# Substitutions in a minibinder against a DUF503 domain-containing protein

The starting design was an 85-residue helical minibinder, modelled lying across the β-strands of a DUF503 domain-containing protein from a Gemmatimonadota bacterium.

Target sequence: MTAMVVTVSTWELSMPGSRSLKEKRAVLRSLKDRLGRMNVSVAESGLHDVRNRGRITVAFLAAHAAQADSILMSVDRLIAGARGAVVVDSSSERF

Starting binder sequence: MLEKVIKAFEEYAENYAKNLSEEDAKAFEKAFKEAEEEVSKEVEGLDLKELKKKARKIKKNDLKGALKLAFIALLIALKEEEEEE

Co-folded model of the target and the binder:
């Protein structure tokens, strides 16, 4: 009997227009706020001291694989469409 | 670092609970607190390799287990960045 699916996904972002850590934090804050309205947990997971790069990790629960895929697709689209940031790498792991 | 993980999931839990019945929200909150408490004890002193091993052994056939796995998985992701320093 399969209970729930746990997904953890990470995106590395480039923010070429950010000229300071303050500008980077504003871009990431906006993205995190939007992600926060979805049913996922969000944390900055790296590259904190890099002015124009960031790493965001998302974790969430789903009832089954199809739901996990749907949620992940929605998150991926939101991140890919964020103004001021470009996805340069991503990875995902499911448990 | 565990505190950062818990904070991230507290925000998630708050948003998740808004869409649940009062009964389901209470069950989720209970499972969340139990998972947080257990993870805090179980991950103390573990390095990245040990955390990955623990994550593979967690049973997720109920909500608490799934939450514990999620906490540990996010903790692993955060520690990987720290260790690349």
């Amino acid at each position: 009997m399969t209970a729930m699916v746990v997904t953890v996904s990470t995106w590395e972002l480039s923010m070429p227009g950010s000229r300071s850590l303050k500008e980077k934090r504003a871009v990431l804050r906006s993205l995190k706020d939007r992600l926060g309205r979805m049913n996922v947990s969000v944390a900055e997971s790296g590259l904190h001291d890099v002015r124009n790069r960031g790493r965001i990790t998302v974790a969430f629960l789903a009832a089954h694989a199809a739901q996990a895929d749907s949620i992940l697709m929605s998150v991926d689209r939101l991140i890919a469409g964020a103004r001021g940031a470009v996805v340069v790498d991503s990875s995902s792991e499911r448990f | 670092m565990l505190e950062k993980v818990i904070k991230a999931f507290e925000e998630y839990a708050e948003n998740y609970a808004k869409n649940l019945s009062e009964e389901d929200a209470k069950a989720f909150e209970k499972a969340f607190k139990e998972a947080e408490e257990e993870v805090s004890k179980e991950v103390e002193g573990l390095d990245l390799k040990e955390l990955k091993k623990k994550a593979r052994k967690i049973k997720k056939n109920d909500l608490k287990g799934a939450l514990k796995l999620a906490f540990i998985a996010l903790l692993i992701a955060l520690k990987e960045e720290e260790e690349e320093e």

Binder helix 4 covered a largely nonpolar surface formed by target M4, V6, V8, T57, L61 and F95, and its E81 formed a salt bridge with target R55. Binder helix 1 lay alongside, with Y12 against target N39, V40 and S41.

All structures and effects came from comparing computational predictions, not from measurement. Each mutant was made from, and judged against, the best design so far, called the reference. Substitutions always refer to the binder.

## 1. Mutant A66W+L67W+L78Q

The A66W+L67W+L78Q mutant showed poorer predicted binding and was dropped. In helix 4, A66, L67 and L78 had rested on target M4, L61 and S45, respectively. The mutant could not be placed reliably, so crowding by the adjacent tryptophans was only a possible explanation.

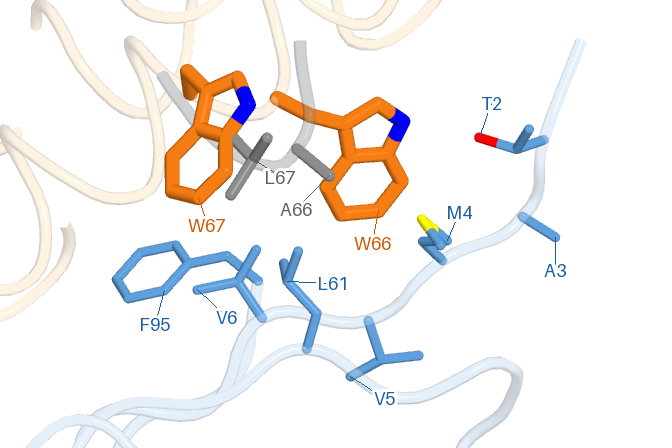
A66W and L67W near target M4, V6, L61 and F95, with old side chains in gray, new ones in orange and target residues in blue. Only one of the repeated predictions is pictured each time, with dashes for its possible hydrogen bonds; the text follows the consensus of the predictions, so the two can differ.

## 2. Mutant K4E+A70M+L74F

Following K4E+A70M+L74F, the target was predicted to be bound better, and this mutant became the reference. In helix 4, A70 had only grazed target V6 and L61, whereas M70 packed against both, plus A59 and F60. L74 had rested on target T57, while F74 also covered S41, V42, A43 and A59. In helix 1, position 4 stayed peripheral and F9 lost its packing on target A59. The larger hydrophobic side chains probably filled space over the strands, although no substitution was tested alone.

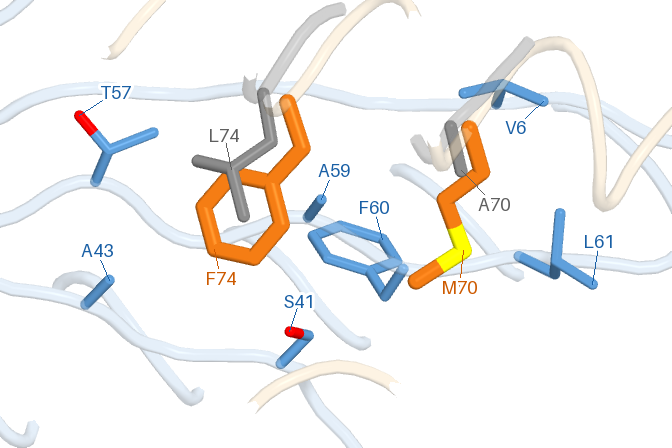
L74F and A70M with target V6, S41, A43, T57, A59, F60 and L61.

## 3. Mutant E4Q+L69H+E82H

When E4Q+L69H+E82H was introduced, the computed verdict was severe impairment, and the reference stood. Binder E4 and E82 had been marginal to the interface, but L69 in helix 4 had lain against target V6 and F95. A polar histidine may have suited that greasy patch poorly, though no dependable pose was available to show it.

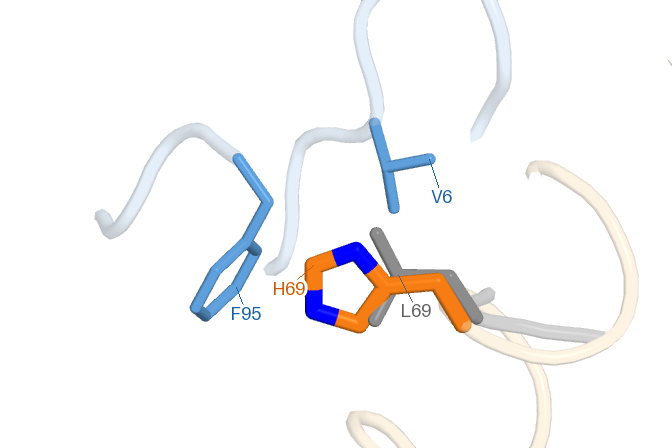
L69H beside target V6 and F95.

## 4. Mutant N15Q+K60F+F74L

As a result of N15Q+K60F+F74L, predicted affinity fell sharply, and the mutant was discarded. N15 in helix 1 had hydrogen-bonded to the backbone of target G36, and loop residue K60 to that of target M4 and F95. Phenylalanine could not supply lysine's side-chain bonds, and leucine offered less surface than the F74 ring. With the mutant's placement uncertain, the cause remained open.

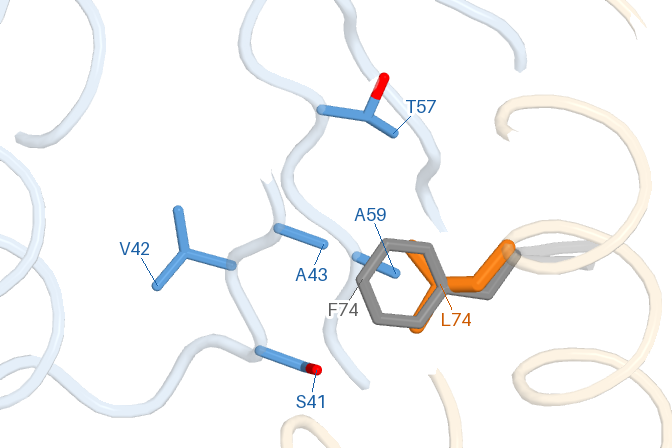
F74L with target S41, V42, A43, T57 and A59.

## 5. Mutant A8Q+Y12I+L78M

With A8Q+Y12I+L78M, the binder ranked below the reference in predicted binding and was not kept. In helix 1, I12 retained target N39 and V40 but lost tyrosine's packing on S41 and F60 and its hydrogen bond to the L61 backbone. Q8 bonded to the backbone of target V42, while M78 only brushed target A43, where leucine had packed on A43 and S45. The whole binder shifted, perhaps because the smaller residue 12 no longer braced it.

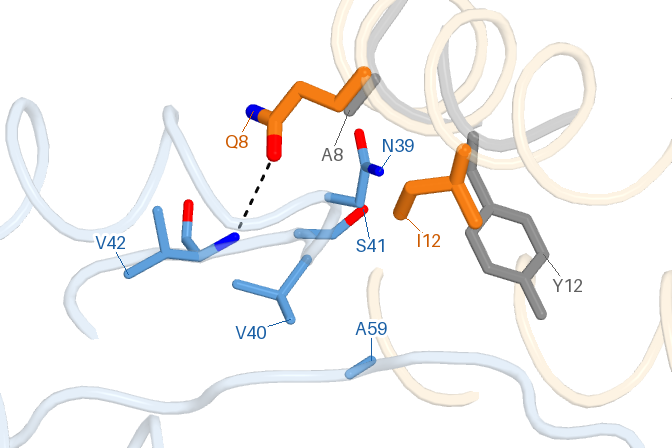
Y12I and A8Q near target N39, V40, S41 and V42, with the old binder laid onto the new pose.

## 6. Mutant Y12K+A73L+E85S

The predicted change in binding for Y12K+A73L+E85S was a large decrease, so the reference remained. The substitutions removed the Y12 ring from helix 1, enlarged a helix 4 alanine already touching target F95, and took away the terminal glutamate side chain that paired with target R55. Any of these could have hurt, and no trustworthy pose emerged to separate them.

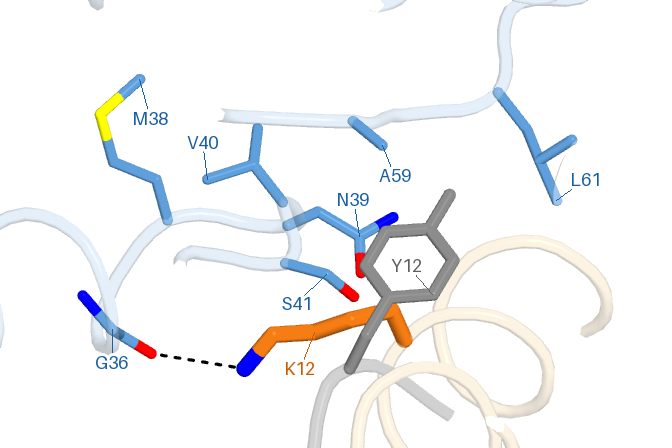
Y12K with target N39, V40, S41 and L61.

## 7. Mutant A8L

The A8L mutant showed essentially unchanged predicted binding and was not adopted. A8 in helix 1 had hydrogen-bonded through its backbone to target S41, whereas L8 merely skimmed S41, V42 and A43. Contacts elsewhere were both gained and lost. The position apparently had room for a larger hydrophobic residue but offered it little to grip.

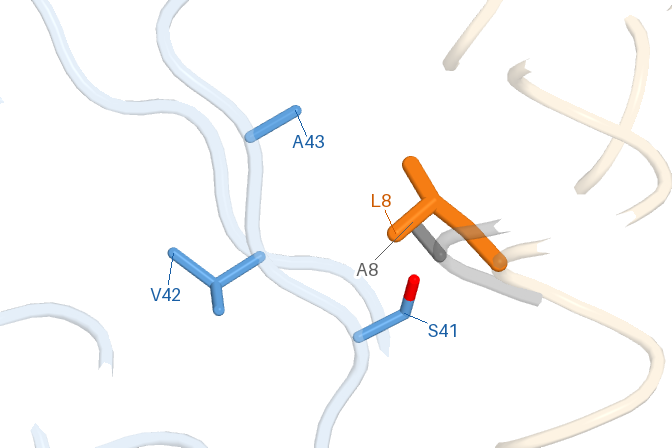
A8L beside target S41, V42 and A43.

## 8. Mutant A8K+M70A+F74L

Following A8K+M70A+F74L, the target was predicted to be bound less well than by the reference, which was retained. K8 kept the backbone bond to target S41 and reached A43. In a shifted pose, however, A70 packed only on target V6 and L74 only on target V8. This retreat supported the inference that bulk at binder positions 70 and 74 was useful.

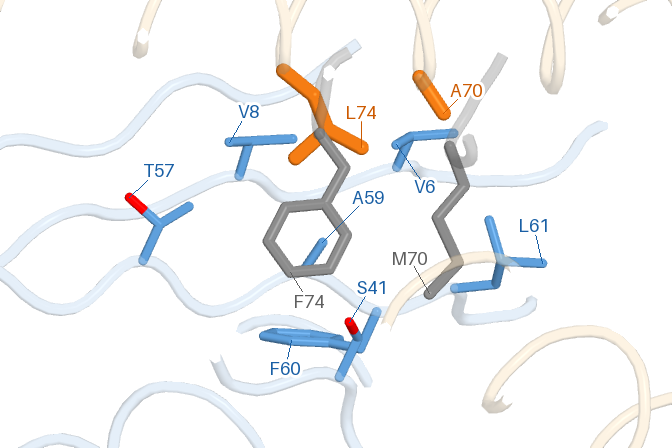
F74L and M70A with target V6, V8, T57, A59, F60 and L61.

## 9. Mutant E81Q

When E81Q was introduced, the computed verdict was improvement, and the substitution was carried forward. Late in helix 4, E81 had lain against target S45 and R55, forming a salt bridge with the latter. Q81 kept that packing, hydrogen-bonded to R55 and also reached target T10. A neutral amide may have been less costly to bury here than a carboxylate, particularly as binder E85 already offered the arginine a countercharge.

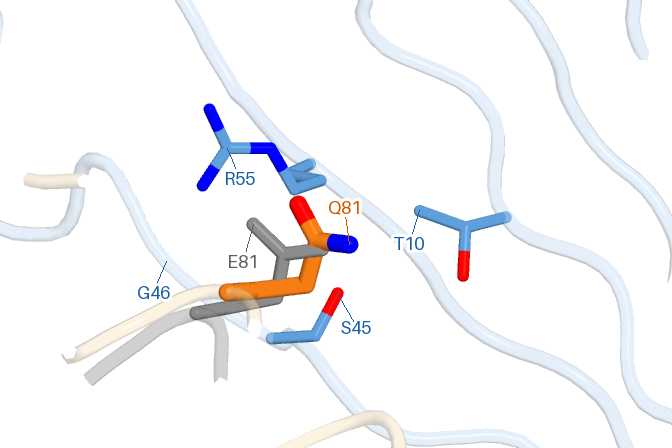
E81Q with target T10, S45, G46 and R55.

## 10. Mutant N19D+F74T+A77I

As a result of N19D+F74T+A77I, predicted affinity decreased, and the reference stood. In helix 4, the broad footprint of F74 gave way to faint contact between T74 and target V8 and A59, and Q81 lost its hydrogen bond to target R55. I77 gained packing on target V8, apparently too little to compensate. Position 19 in helix 1 stayed at the fringe, near target N39.

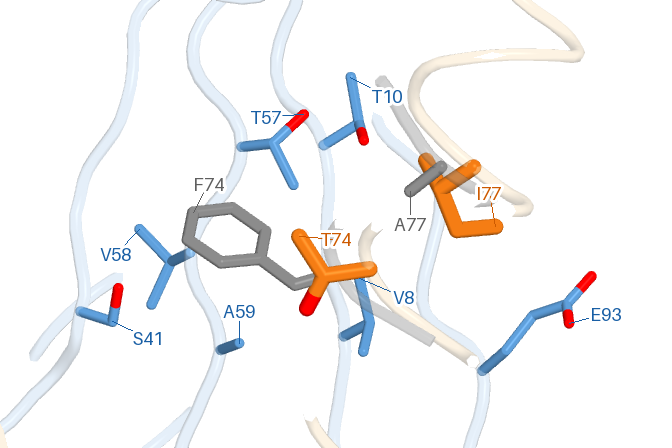
F74T and A77I with target V8, T10, S41, T57 and A59.

## 11. Mutant A8T+Y16N+L67R

With A8T+Y16N+L67R, the binder ranked far below the reference in predicted binding and was set aside. Helix 1 gained contacts: T8 added a hydrogen bond to target S41 and packing on V42, and N16 settled against target N39. In helix 4, R67 largely lost leucine's contact with target L61. Placing a charge beside that nonpolar residue may have been costly, but the contacts alone did not explain so large a drop.

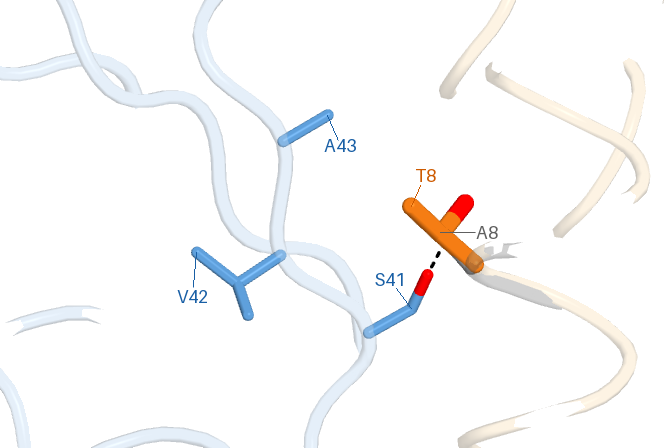
A8T beside target S41, V42 and A43.

## 12. Mutant R56K

The predicted change in binding for R56K was negligible, and the reference was unchanged. Neither arginine nor lysine at this helix 3 position made lasting contact with the target, consistent with a charge-preserving exchange outside the interface.

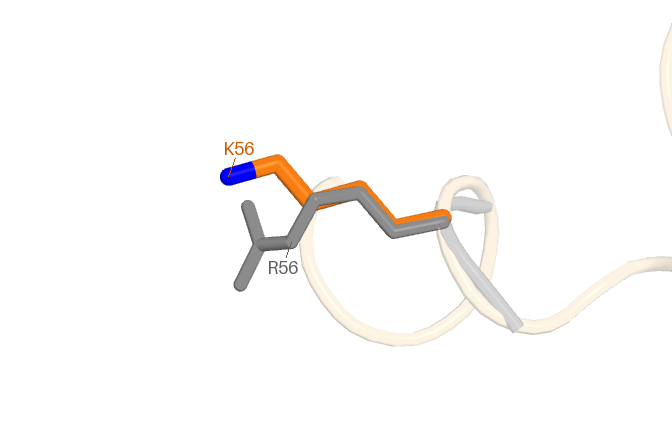
R56K, with no target residue near enough to be drawn.

## 13. Mutant F9M+R56K+K60A

The F9M+R56K+K60A mutant showed better predicted binding and became the reference. Loop residue K60 had packed on target A3 and F95 and bonded to the backbone of M4 and F95. A60 instead made a backbone-to-backbone hydrogen bond with target M4, and binder A55 came to rest on target F95. Position 9 in helix 1 still only grazed target S41. Trimming the lysine may have let the loop settle closer. R56K had been neutral alone, but F9M could have contributed.

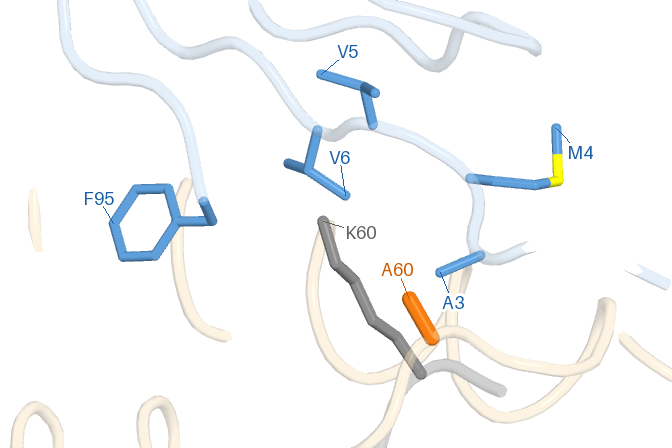
K60A with target A3, M4, V5, V6 and F95.

## 14. Mutant A60P+F74L+Q81E

Following A60P+F74L+Q81E, the target was predicted to be bound far more weakly, and the mutant was dropped. P60 preserved the backbone bond with target M4, but L74 kept only target A59 from the ring's footprint. E81 left target T10, S45 and R55 for G46 and the L47 backbone. The two helix 4 reversions were plausible causes, although proline's rigidity could not be excluded.

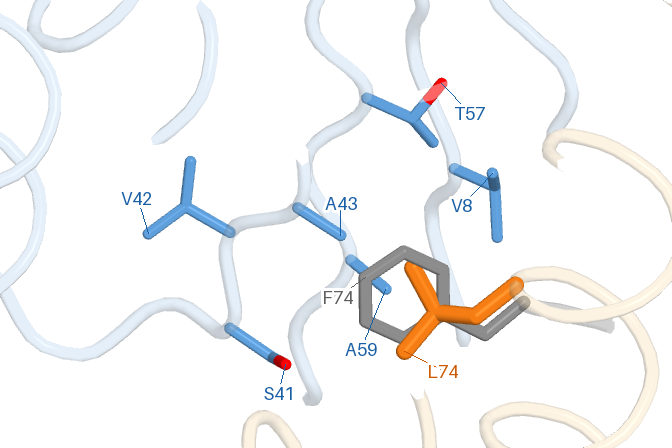
F74L with target V8, S41, V42, A43, T57 and A59.

## 15. Mutant A8I+L69I+F74L

When A8I+L69I+F74L was introduced, the computed verdict was impairment, so the reference remained. I8 exchanged the backbone bond to target S41 for packing on A43, and I69 kept leucine's partners, target V6 and F95. L74 again reached only target A59, while binder A55 and A73 lost their hold on target F95. Removal of the ring was the recurring suspect, though it was not isolated.

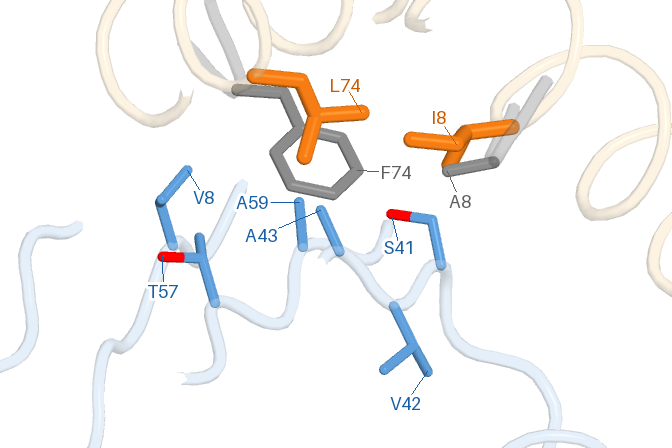
F74L and A8I with target S41, V42, A43, T57 and A59.

## 16. Mutant D62N+L78M+E84N

As a result of D62N+L78M+E84N, predicted affinity increased, and all three substitutions were kept. In helix 4, L78 had lain on target S45 and T57, whereas M78 lay on A43 and S45, and neighbouring binder A77 now packed on target V8. Loop position 62 still only brushed target M1, and position 84 made no stable contact. Better seating of the helix or reduced negative charge might have helped. L78M had also appeared in the lower-ranked mutant 5, so it did not guarantee a gain.

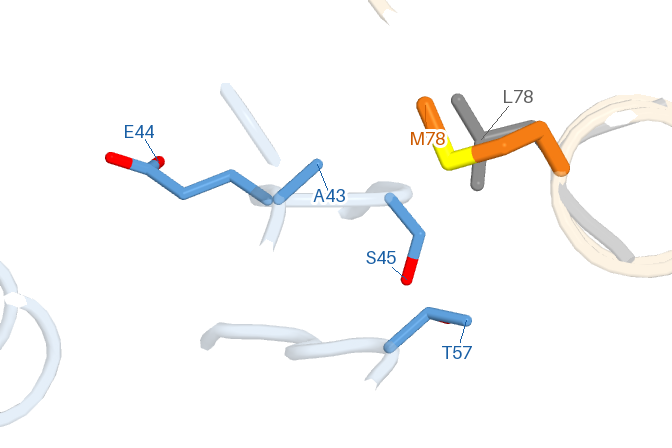
L78M with target A43, E44, S45 and T57.

## 17. Mutant M9N+M78S+E85D

With M9N+M78S+E85D, the binder ranked far below the reference in predicted binding and was discarded. N9 gained hydrogen bonds to target S41, but the small S78 lost methionine's packing on target A43 and S45. The shorter D85 kept the salt bridge to target R55 and touched L47 without bonding to its backbone. New polar contacts apparently could not offset the loss of hydrophobic bulk and reach.

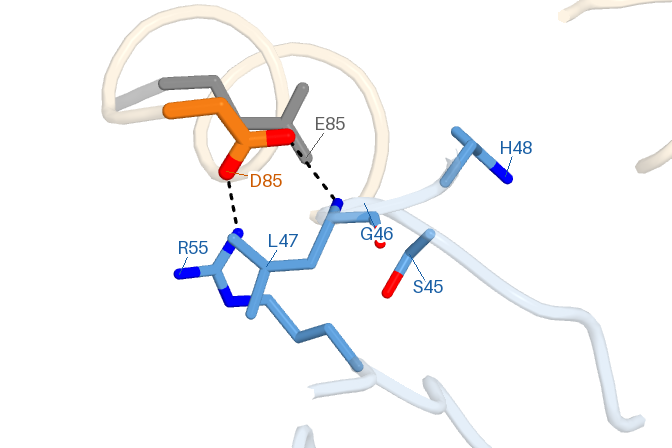
E85D with target S45, G46, L47, H48 and R55.

## 18. Mutant M9V+M70I+E85R

The predicted change in binding for M9V+M70I+E85R was a large decrease, and the reference stood. V9 remained marginal, and the branched I70 kept target A59, F60 and L61 but no longer reached V6. R85 lost both the salt bridge to target R55 and the bond to the L47 backbone. Repulsion between the arginines and the shorter reach at position 70 may both have contributed.

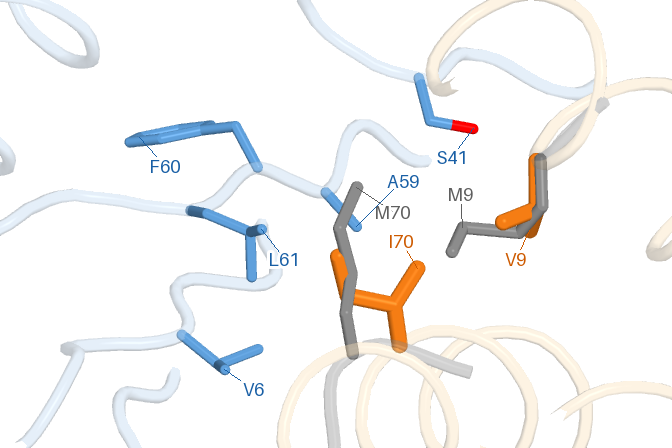
M70I and M9V with target V6, S41, A59, F60 and L61.

## The final design and what the target favored

Mutant 16 was the best design overall, with a confidently modelled interface and far better predicted binding than the start. It carried K4E+F9M+R56K+K60A+D62N+A70M+L74F+L78M+E81Q+E84N.

Final binder sequence: MLEEVIKAMEEYAENYAKNLSEEDAKAFEKAFKEAEEEVSKEVEGLDLKELKKKAKKIKANNLKGALKLMFIAFLIAMKEQEENE

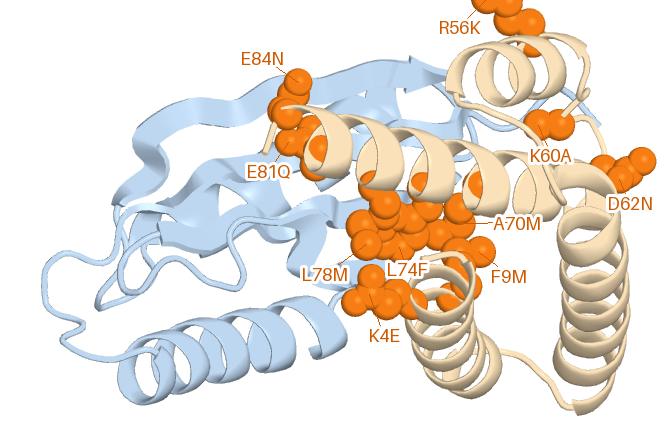
The final complex, with the target in pale blue, the binder in pale orange and side chains that differ from the start as orange spheres.

The predictions favored a continuous hydrophobic face on binder helix 4. At its centre were a long, flexible M70 spanning target V6 and A59 to L61, and an aromatic F74 covering target S41 to A43, T57 and A59. Around them, L67 met target L61, L69 met target V6 and F95, and M78 met target A43 and S45. On helix 1, the favored designs kept an aromatic Y12 against target N39 to S41.

At the edges, the predictions favored a small residue at binder position 60, with its backbone bonded to target M4, and a neutral Q81 together with an acidic E85 beside target R55. Only E81Q was shown to help on its own, so the other preferences were inferred from combined substitutions.

Extra bulk at binder position 8 brought no predicted gain. The lower-ranked mutants suggested avoiding smaller residues at 12, 70 and 74, polar or charged ones at 67, 69 and 78, paired tryptophans at 66 and 67, and a positive charge at 85.